# Nanobody design against an ArnR1-like winged helix-turn-helix domain

The target was the ArnR1-like winged helix-turn-helix domain-containing protein of *Nitrososphaera viennensis*.

Target sequence: MFHSSDAMSSPETRIGYLARVMKVLIENDGITVTNLAMLSRTNHKRCNVLLARLEQRGFVKIRTKGKRRYVILTERGTTFARRVVEVSQLQFWLCA

Starting nanobody, numbered sequentially along the chain: QVQLVESGGGLVQAGGTLKLSCAASGSISGLHSMAWYRQAPGKQRELVASIFRGGLTVYADSVKGRFTISKDNAENTLYLRMNSLKPEDTAVYYCKAIDDSDDNFPIYWGQGTQVTVSS

Co-folded model of the target and the binder:
Amino acid sequence: MFHSSDAMSSPETRIGYLARVMKVLIENDGITVTNLAMLSRTNHKRCNVLLARLEQRGFVKIRTKGKRRYVILTERGTTFARRVVEVSQLQFWLCA
Amino acid sequence: QVQLVESGGGLVQAGGTLKLSCAASGSISGLHSMAWYRQAPGKQRELVASIFRGGLTVYADSVKGRFTISKDNAENTLYLRMNSLKPEDTAVYYCKAIDDSDDNFPIYWGQGTQVTVSS
């Protein structure tokens, strides 16, 4: 028996999801993965997939202390994140 | 291991200028980043500005063009120059530092300094 969580998901663009996560990271550099997921209104699984891609591209560093994982933006990552958030904000104002 | 002490807050009239300082007990040149956050009564803490080791700066939209973050590595001090102050800038301002030389990413916070902008 399969549950299709994708059929129940709110429609959101990939840039919109990315922008939401990037905004939280800019505003809360050094945040735990748990708090990042919570403030970004996403789940651990989806959040970890994105974080792995960001880390692979050198946009974040992830460190483990005990049972908690912490995320900081690199300078490359911060430049990228600002541009993503800016594009998302412009689309909102133009299309609202 | 780094202690941060803010100063320079106070009461100022709208349109005025303040310069906040954050004195660090150790070297700031090697820190990953430093930042100013603020929290008004009944509101969540929000980022005001950040400065990264390589010099990249980030500003909240509400303060762009009015506030300037800078640091002096020789004096181990972070600054926030605030021009054209508005009543909505009233908040406690906190200094933050992240040290990425330690595997644990220690995050340091100051105790805060009150800024009050009257109409």

All structures, and every gain, loss or lack of change in binding, are computed estimates rather than measurements.

## The Asp29 loop and its neighbours

With S33R and G54N in round 1, the binder was predicted to hold the target far less firmly. In CDR1, Ser33 had only grazed target Asp29, whereas arginine formed a salt bridge with it and a hydrogen bond to the backbone of target Ile26. In CDR2, Asn54 packed against target Glu75 but lacked the backbone hydrogen bond that glycine had made there, and binder Phe52 lost contact with the same glutamate. Those losses may have outweighed the new charge pairing.

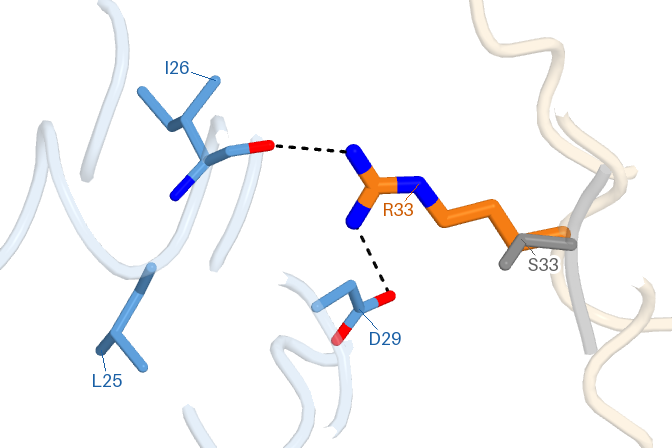
S33R beside target Leu25, Ile26 and Asp29, with the old side chain in gray, the new one in orange and target residues in blue. These views use one predicted model apiece and draw its polar contacts as dashes; the text follows the consensus of the predictions, so the two can differ.

According to the modelling, K96R and D100V in round 2 greatly decreased binding, leaving no reliable pose. Both CDR3 positions had made polar contacts: Lys96 a hydrogen bond to the backbone of target Asp29, and Asp100 a salt bridge with target Lys61. Valine cannot pair with a charge, and arginine has a different reach from lysine, so either could have been responsible.

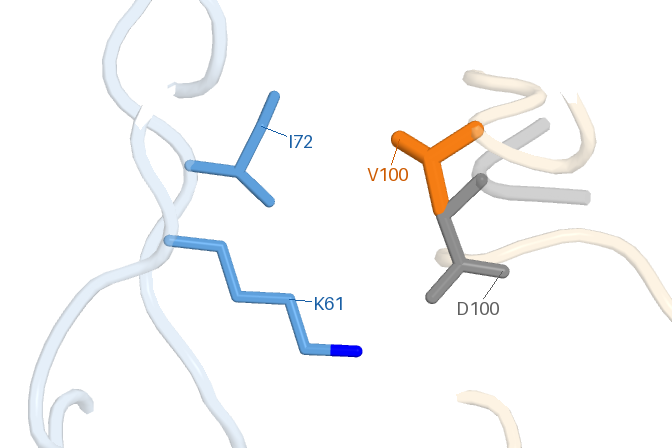
D100V with target Lys61 and Ile72.

Edited by V58L and I98Y in round 3, the binder was predicted to bind far less strongly, again without a dependable pose. Val58 had rested against target Arg82, and Ile98 against target Asp29 and Ile72. Both replacements were larger and may have crowded these sites.

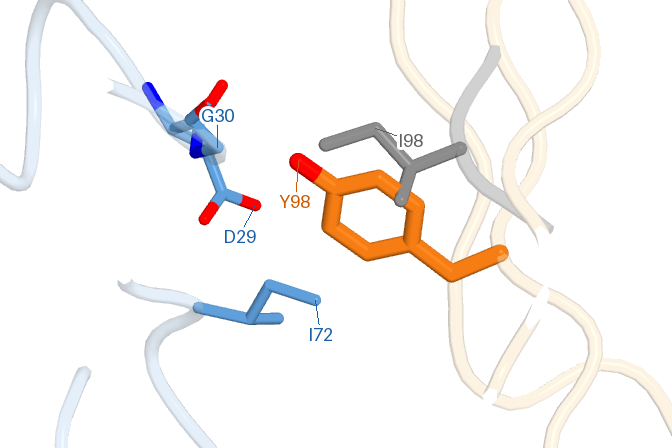
I98Y with target Asp29, Gly30 and Ile72.

## The Glu75 helix and the adjoining strands

Predicted binding under G54R, V58I and K96M in round 4 was impaired. Arg54 kept the backbone hydrogen bond to target Glu75 and added packing, while Ile58 reached target Thr78 as well as Arg82. Met96, however, had no amine to donate to the backbone of target Asp29 and hardly met it. That missing bond was a plausible cost, though it was not tested alone.

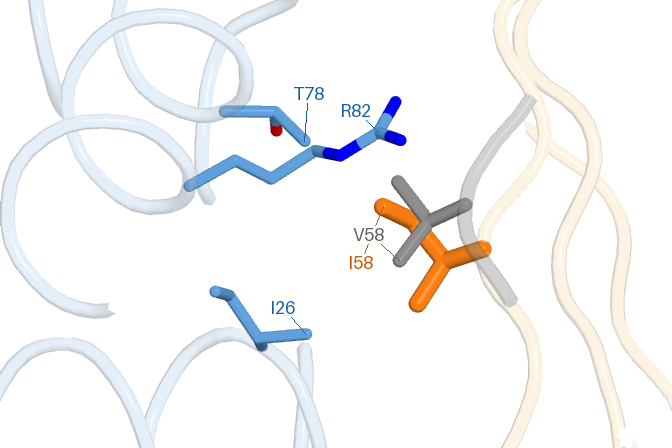
V58I with target Ile26, Thr78 and Arg82.

With F52W, F105I and I107K in round 5, the binder was expected to bind about as tightly as before. Trp52 kept its packing on target Glu75 and Thr78 and added a hydrogen bond to the backbone of target Leu73. Lys107 still lay against target Gly30, now bonding to its backbone and reaching target Tyr70. The smaller Ile105 retained target Arg63 and Ile72 but lost Lys61. Gains and losses may have cancelled, and the starting design remained the reference.

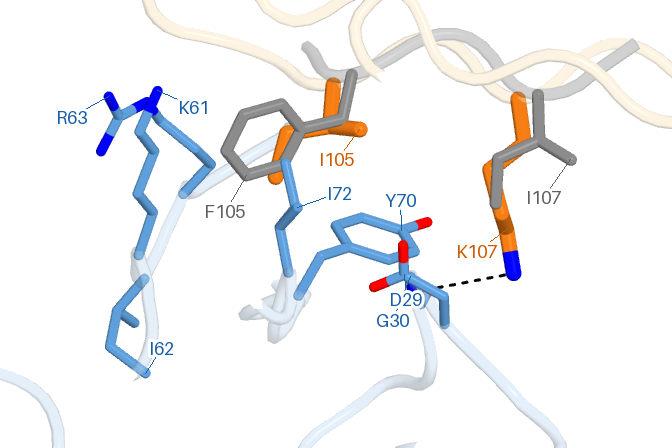
F105I and I107K with target Gly30, Lys61, Arg63, Tyr70 and Ile72.

With F52L and S101T in round 6, the binder was predicted to hold the target more firmly, and it became the reference. Leu52 kept the contact with target Glu75 and gave up the one with Thr78, while position 101 had no lasting contact as serine or threonine. Leucine may have sat more comfortably against the helix, but the contacts did not explain the gain.

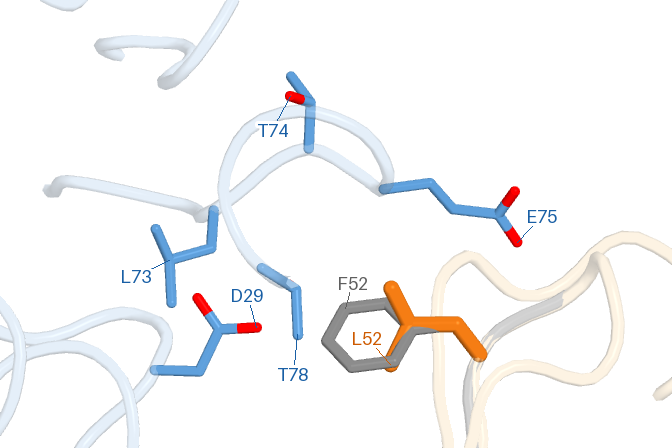
F52L with target Leu73, Thr74, Glu75 and Thr78.

In the model, S29A, D103T and I107V in round 7 increased binding, and all three were carried into the reference. Binder position 29 stayed clear of the target, Val107 packed on target Gly30 as isoleucine had, and position 103 shifted from brushing target Arg63 and Thr64 to brushing Lys65.

More changed elsewhere in CDR3. Asp100 gained a backbone hydrogen bond to target Arg63, Asp102 formed a salt bridge with that arginine, and Phe105 moved from target Arg63 and Ile72 to Lys65 and Tyr70. The benefit may have come from this resettling of the loop on the basic strand.

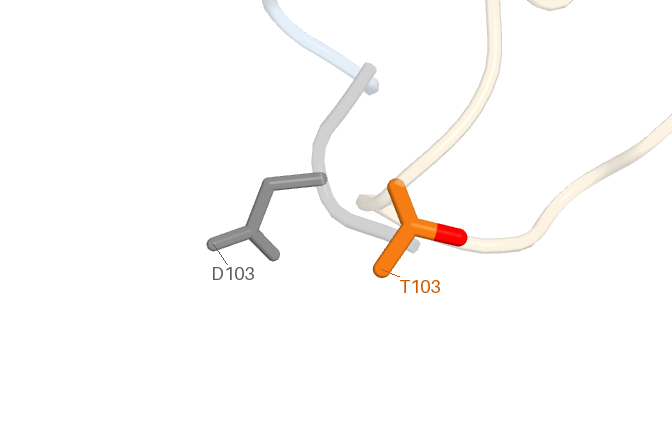
D103T, with the old binder laid onto the new pose and no target residue close enough to be drawn.

Carrying L52I and F105W in round 8, the binder was predicted to bind much less strongly. Ile52 touched target Thr78 as well as Glu75, but Trp105 kept only target Tyr70 and lost Lys65. The salt bridge from binder Asp102 to target Arg63 also disappeared. The larger ring may have displaced CDR3, or isoleucine's branch near the backbone may have suited CDR2 poorly.

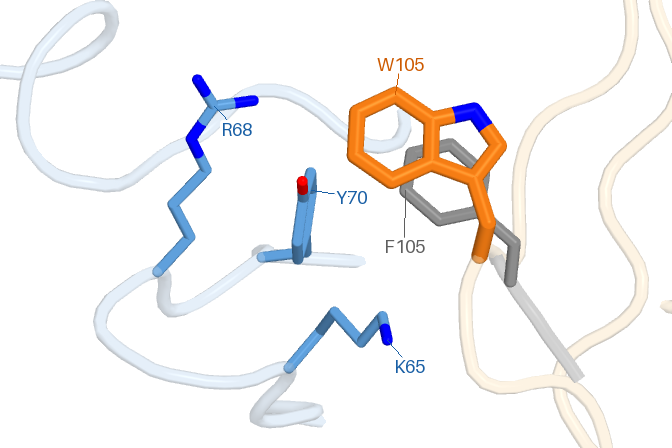
F105W with target Lys65, Arg68 and Tyr70.

Computed binding under L52I and L56R in round 9 was severely impaired. This time Ile52 traded target Glu75 for Thr78. Leu56 had packed on that threonine, whereas Arg56 hydrogen-bonded to target Thr79 and brought a positive charge close to target Arg82. Lost packing and repulsion were both plausible costs, and the binder's Asp102 salt bridge was again absent.

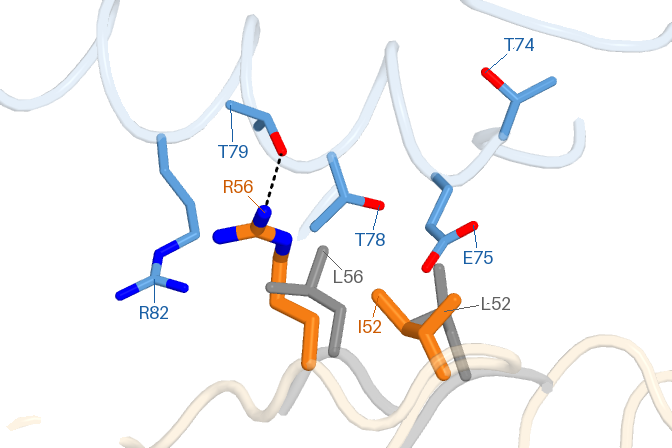
L56R and L52I with target Glu75, Thr78, Thr79 and Arg82.

With S33L and L56G in round 10, the binder was expected to bind far less tightly. Leu33 pressed a nonpolar side chain against charged target Asp29, which serine had scarcely touched, and Gly56 had no side chain to cover target Thr78. In CDR3, Pro106 left target Tyr70, Val107 left target Gly30 and Asp102 lost its salt bridge, suggesting a disturbance well beyond the mutated sites.

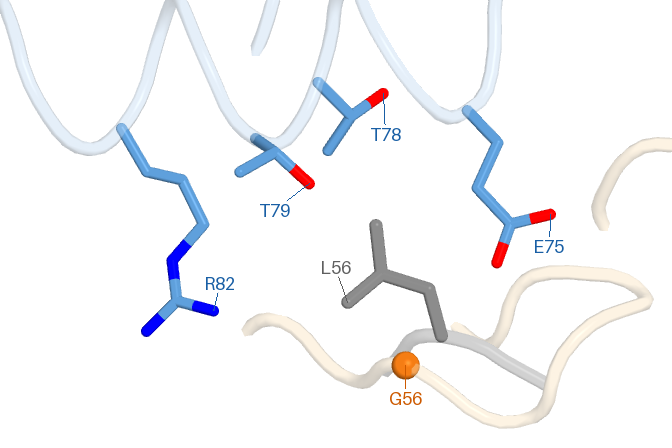
L56G with target Glu75, Thr78, Thr79 and Arg82.

## The basic strand, Asp29 and Arg82

With D100Y and F105V in round 11, the binder was predicted to hold the target far less firmly, and no trustworthy pose emerged. Tyrosine removed the charge that had paired with target Lys61, while valine offered much less surface than the ring that had lain against target Lys65 and Tyr70. Two supports of CDR3 were probably weakened at once.

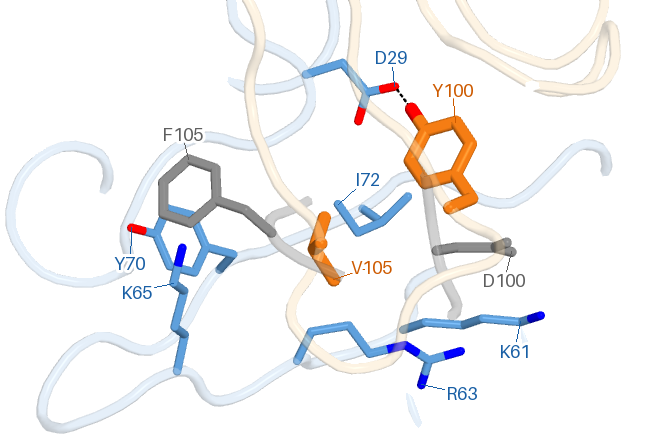
D100Y and F105V with target Lys61, Arg63, Lys65, Tyr70 and Ile72.

According to the prediction, S33K and D100Q in round 12 sharply decreased binding and left the pose uncertain. Lysine could in principle have paired with target Asp29, but needed much more room than serine. Glutamine kept position 100 polar while removing the charge that had complemented target Lys61.

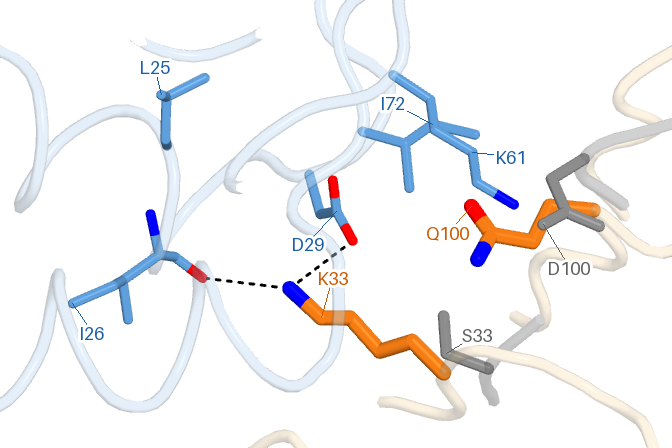
D100Q and S33K with target Ile26, Asp29, Lys61 and Ile72.

Edited by S33N and T57Y in round 13, the binder was predicted to bind far less strongly and could not be placed with confidence. In the reference, Ser33 only skimmed target Asp29, and Thr57 only skimmed target Arg82. Added bulk may have been the problem, but such light contacts offered little explanation.

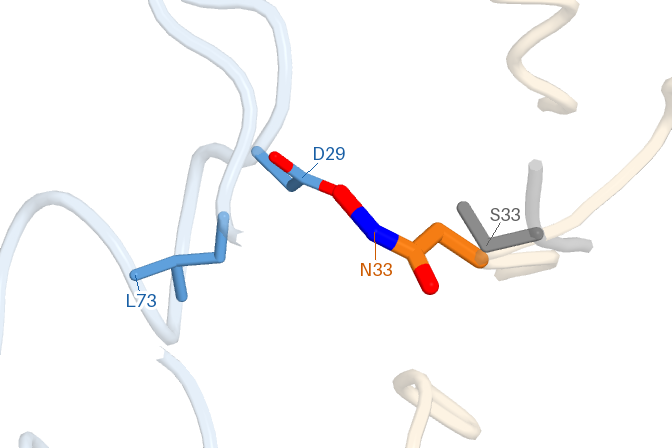
S33N with target Asp29 and Leu73.

Modelled binding under G54Y, V58L and D100N in round 14 was heavily impaired, with no reliable pose. Gly54 had lain lightly against target Glu75, and Val58 against target Ile26, Thr78 and Arg82. Asparagine preserved the shape of Asp100 without its charge, which pointed again to the salt bridge with target Lys61, although the two enlarged CDR2 residues could equally have been responsible.

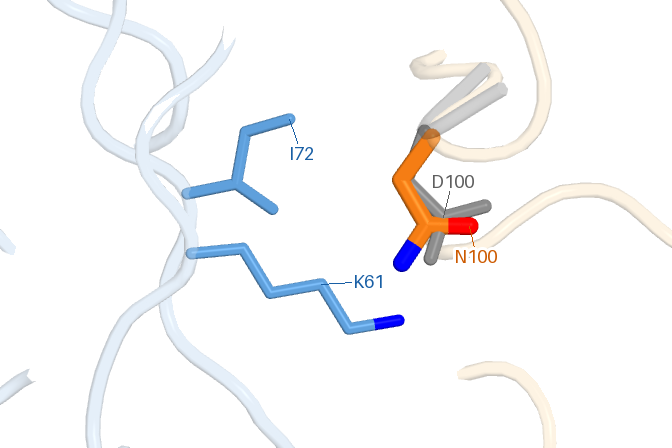
D100N with target Lys61 and Ile72, the variant laid onto the earlier design's pose.

With T57R, N104Q and F105W in round 15, the binder was expected to bind much less tightly, and its placement was unresolved. Arg57 introduced a like charge at a position bordering target Arg82, and Gln104 lengthened a residue that had just reached target Lys65. Trp105 enlarged the ring beside target Lys65 and Tyr70, and so featured in another large predicted loss, again with other mutations.

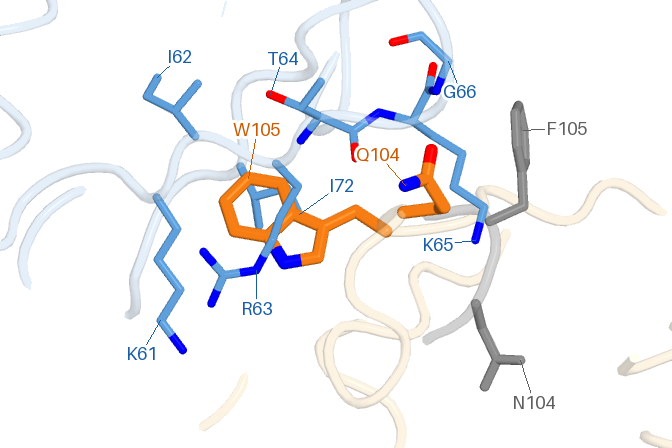
F105W and N104Q with target Lys61, Arg63, Lys65 and Ile72, the variant laid onto the earlier design's pose.

With L56E and N104K in round 16, the binder was predicted to hold the target far less firmly. Glu56 formed a salt bridge with target Arg82 and a hydrogen bond to Thr79, but gave up leucine's packing on Thr78. Lys104 placed a positive charge at the edge of target Lys65, and binder Asp102 lost its salt bridge. Arginine, glycine and glutamate at position 56 had all lost the Thr78 contact, suggesting that nonpolar packing mattered more there than charge.

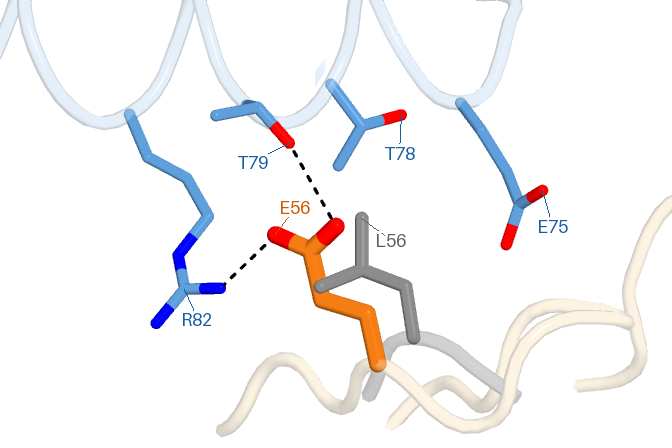
L56E with target Glu75, Thr78, Thr79 and Arg82.

In the model, K96V and D102Y in round 17 greatly decreased binding and gave no credible pose. Valine could not replace lysine's hydrogen bond to the backbone of target Asp29, nor tyrosine the salt bridge to target Arg63. The two losses could not be separated.

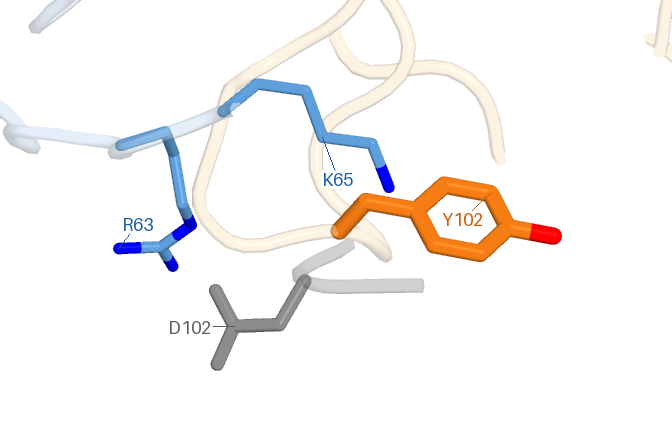
D102Y with target Arg63 and Lys65, the variant laid onto the earlier design's pose.

Carrying G30S and P106G in round 18, the binder was predicted to bind more strongly, and it became the reference. Binder position 30 made no lasting contact before or after. Gly106 gave up proline's packing on target Tyr70 and only brushed Lys65.

Binder Asp100 exchanged its backbone hydrogen bond to target Arg63 for a salt bridge and packed on target Ile72, while binder Phe105 regained Arg63. Binder Ile98 left Ile72 and Asp102 lost its salt bridge, so that bridge was apparently dispensable. Glycine's flexibility may have let CDR3 settle more favorably, though G30S could also have contributed.

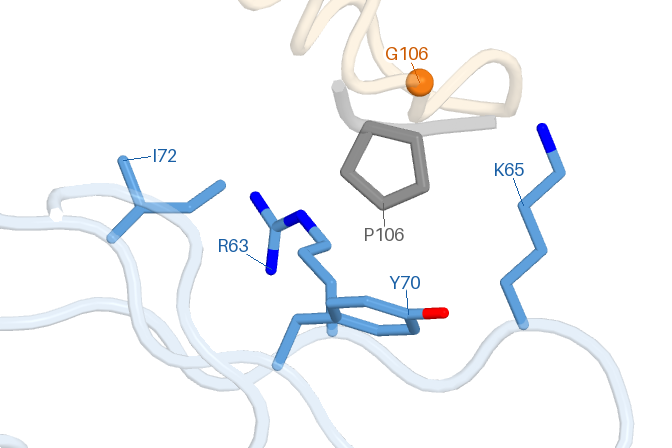
P106G with target Arg63, Lys65, Tyr70 and Ile72.

## What the target wants from a binder

The best design came from round 18 and combined S29A, G30S, F52L, S101T, D103T, P106G and I107V. It had a confidently modelled interface and was predicted to bind far better than the start.

Final sequence: QVQLVESGGGLVQAGGTLKLSCAASGSIASLHSMAWYRQAPGKQRELVASILRGGLTVYADSVKGRFTISKDNAENTLYLRMNSLKPEDTAVYYCKAIDDTDTNFGVYWGQGTQVTVSS

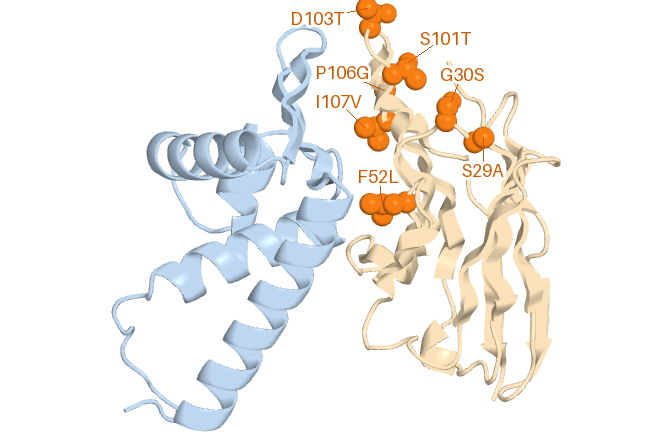
The whole final complex, with the target in pale blue, the binder in pale orange and side chains that differ from the start as orange spheres.

On the target's strands, the predictions favored an acid at binder position 100, pairing with target Lys61 and Arg63. Every variant that replaced it lacked a reliable pose. They also favored phenylalanine at binder position 105, spread across target Arg63, Lys65, Tyr70 and Ile72, although isoleucine was tolerated in one combination.

Around target Asp29, they favored binder Lys96 bonding to the backbone, Ile98 packing alongside and a small serine at position 33. Binder His32 hydrogen-bonded to target Asp29 and the Leu73 backbone, while framework Tyr37 and Leu47 covered target Glu27 and Ile26. These three binder residues were never varied.

Along the Glu75 helix, the predictions favored binder Leu52 against target Glu75 and Leu56 against Thr78. Binder Gly54 and Thr57 supplied backbone hydrogen bonds to target Glu75 and Arg82, respectively.

The predictions argued against larger side chains at binder positions 33, 54, 57 and 58, isoleucine at 52, tryptophan at 105, and replacing Lys96, Asp100 or Leu56, even to gain a salt bridge. Because mutations always came in groups, each of these preferences was an inference. Overall, the predictions favored keeping the main polar contacts and leucine packing while making modest changes around them.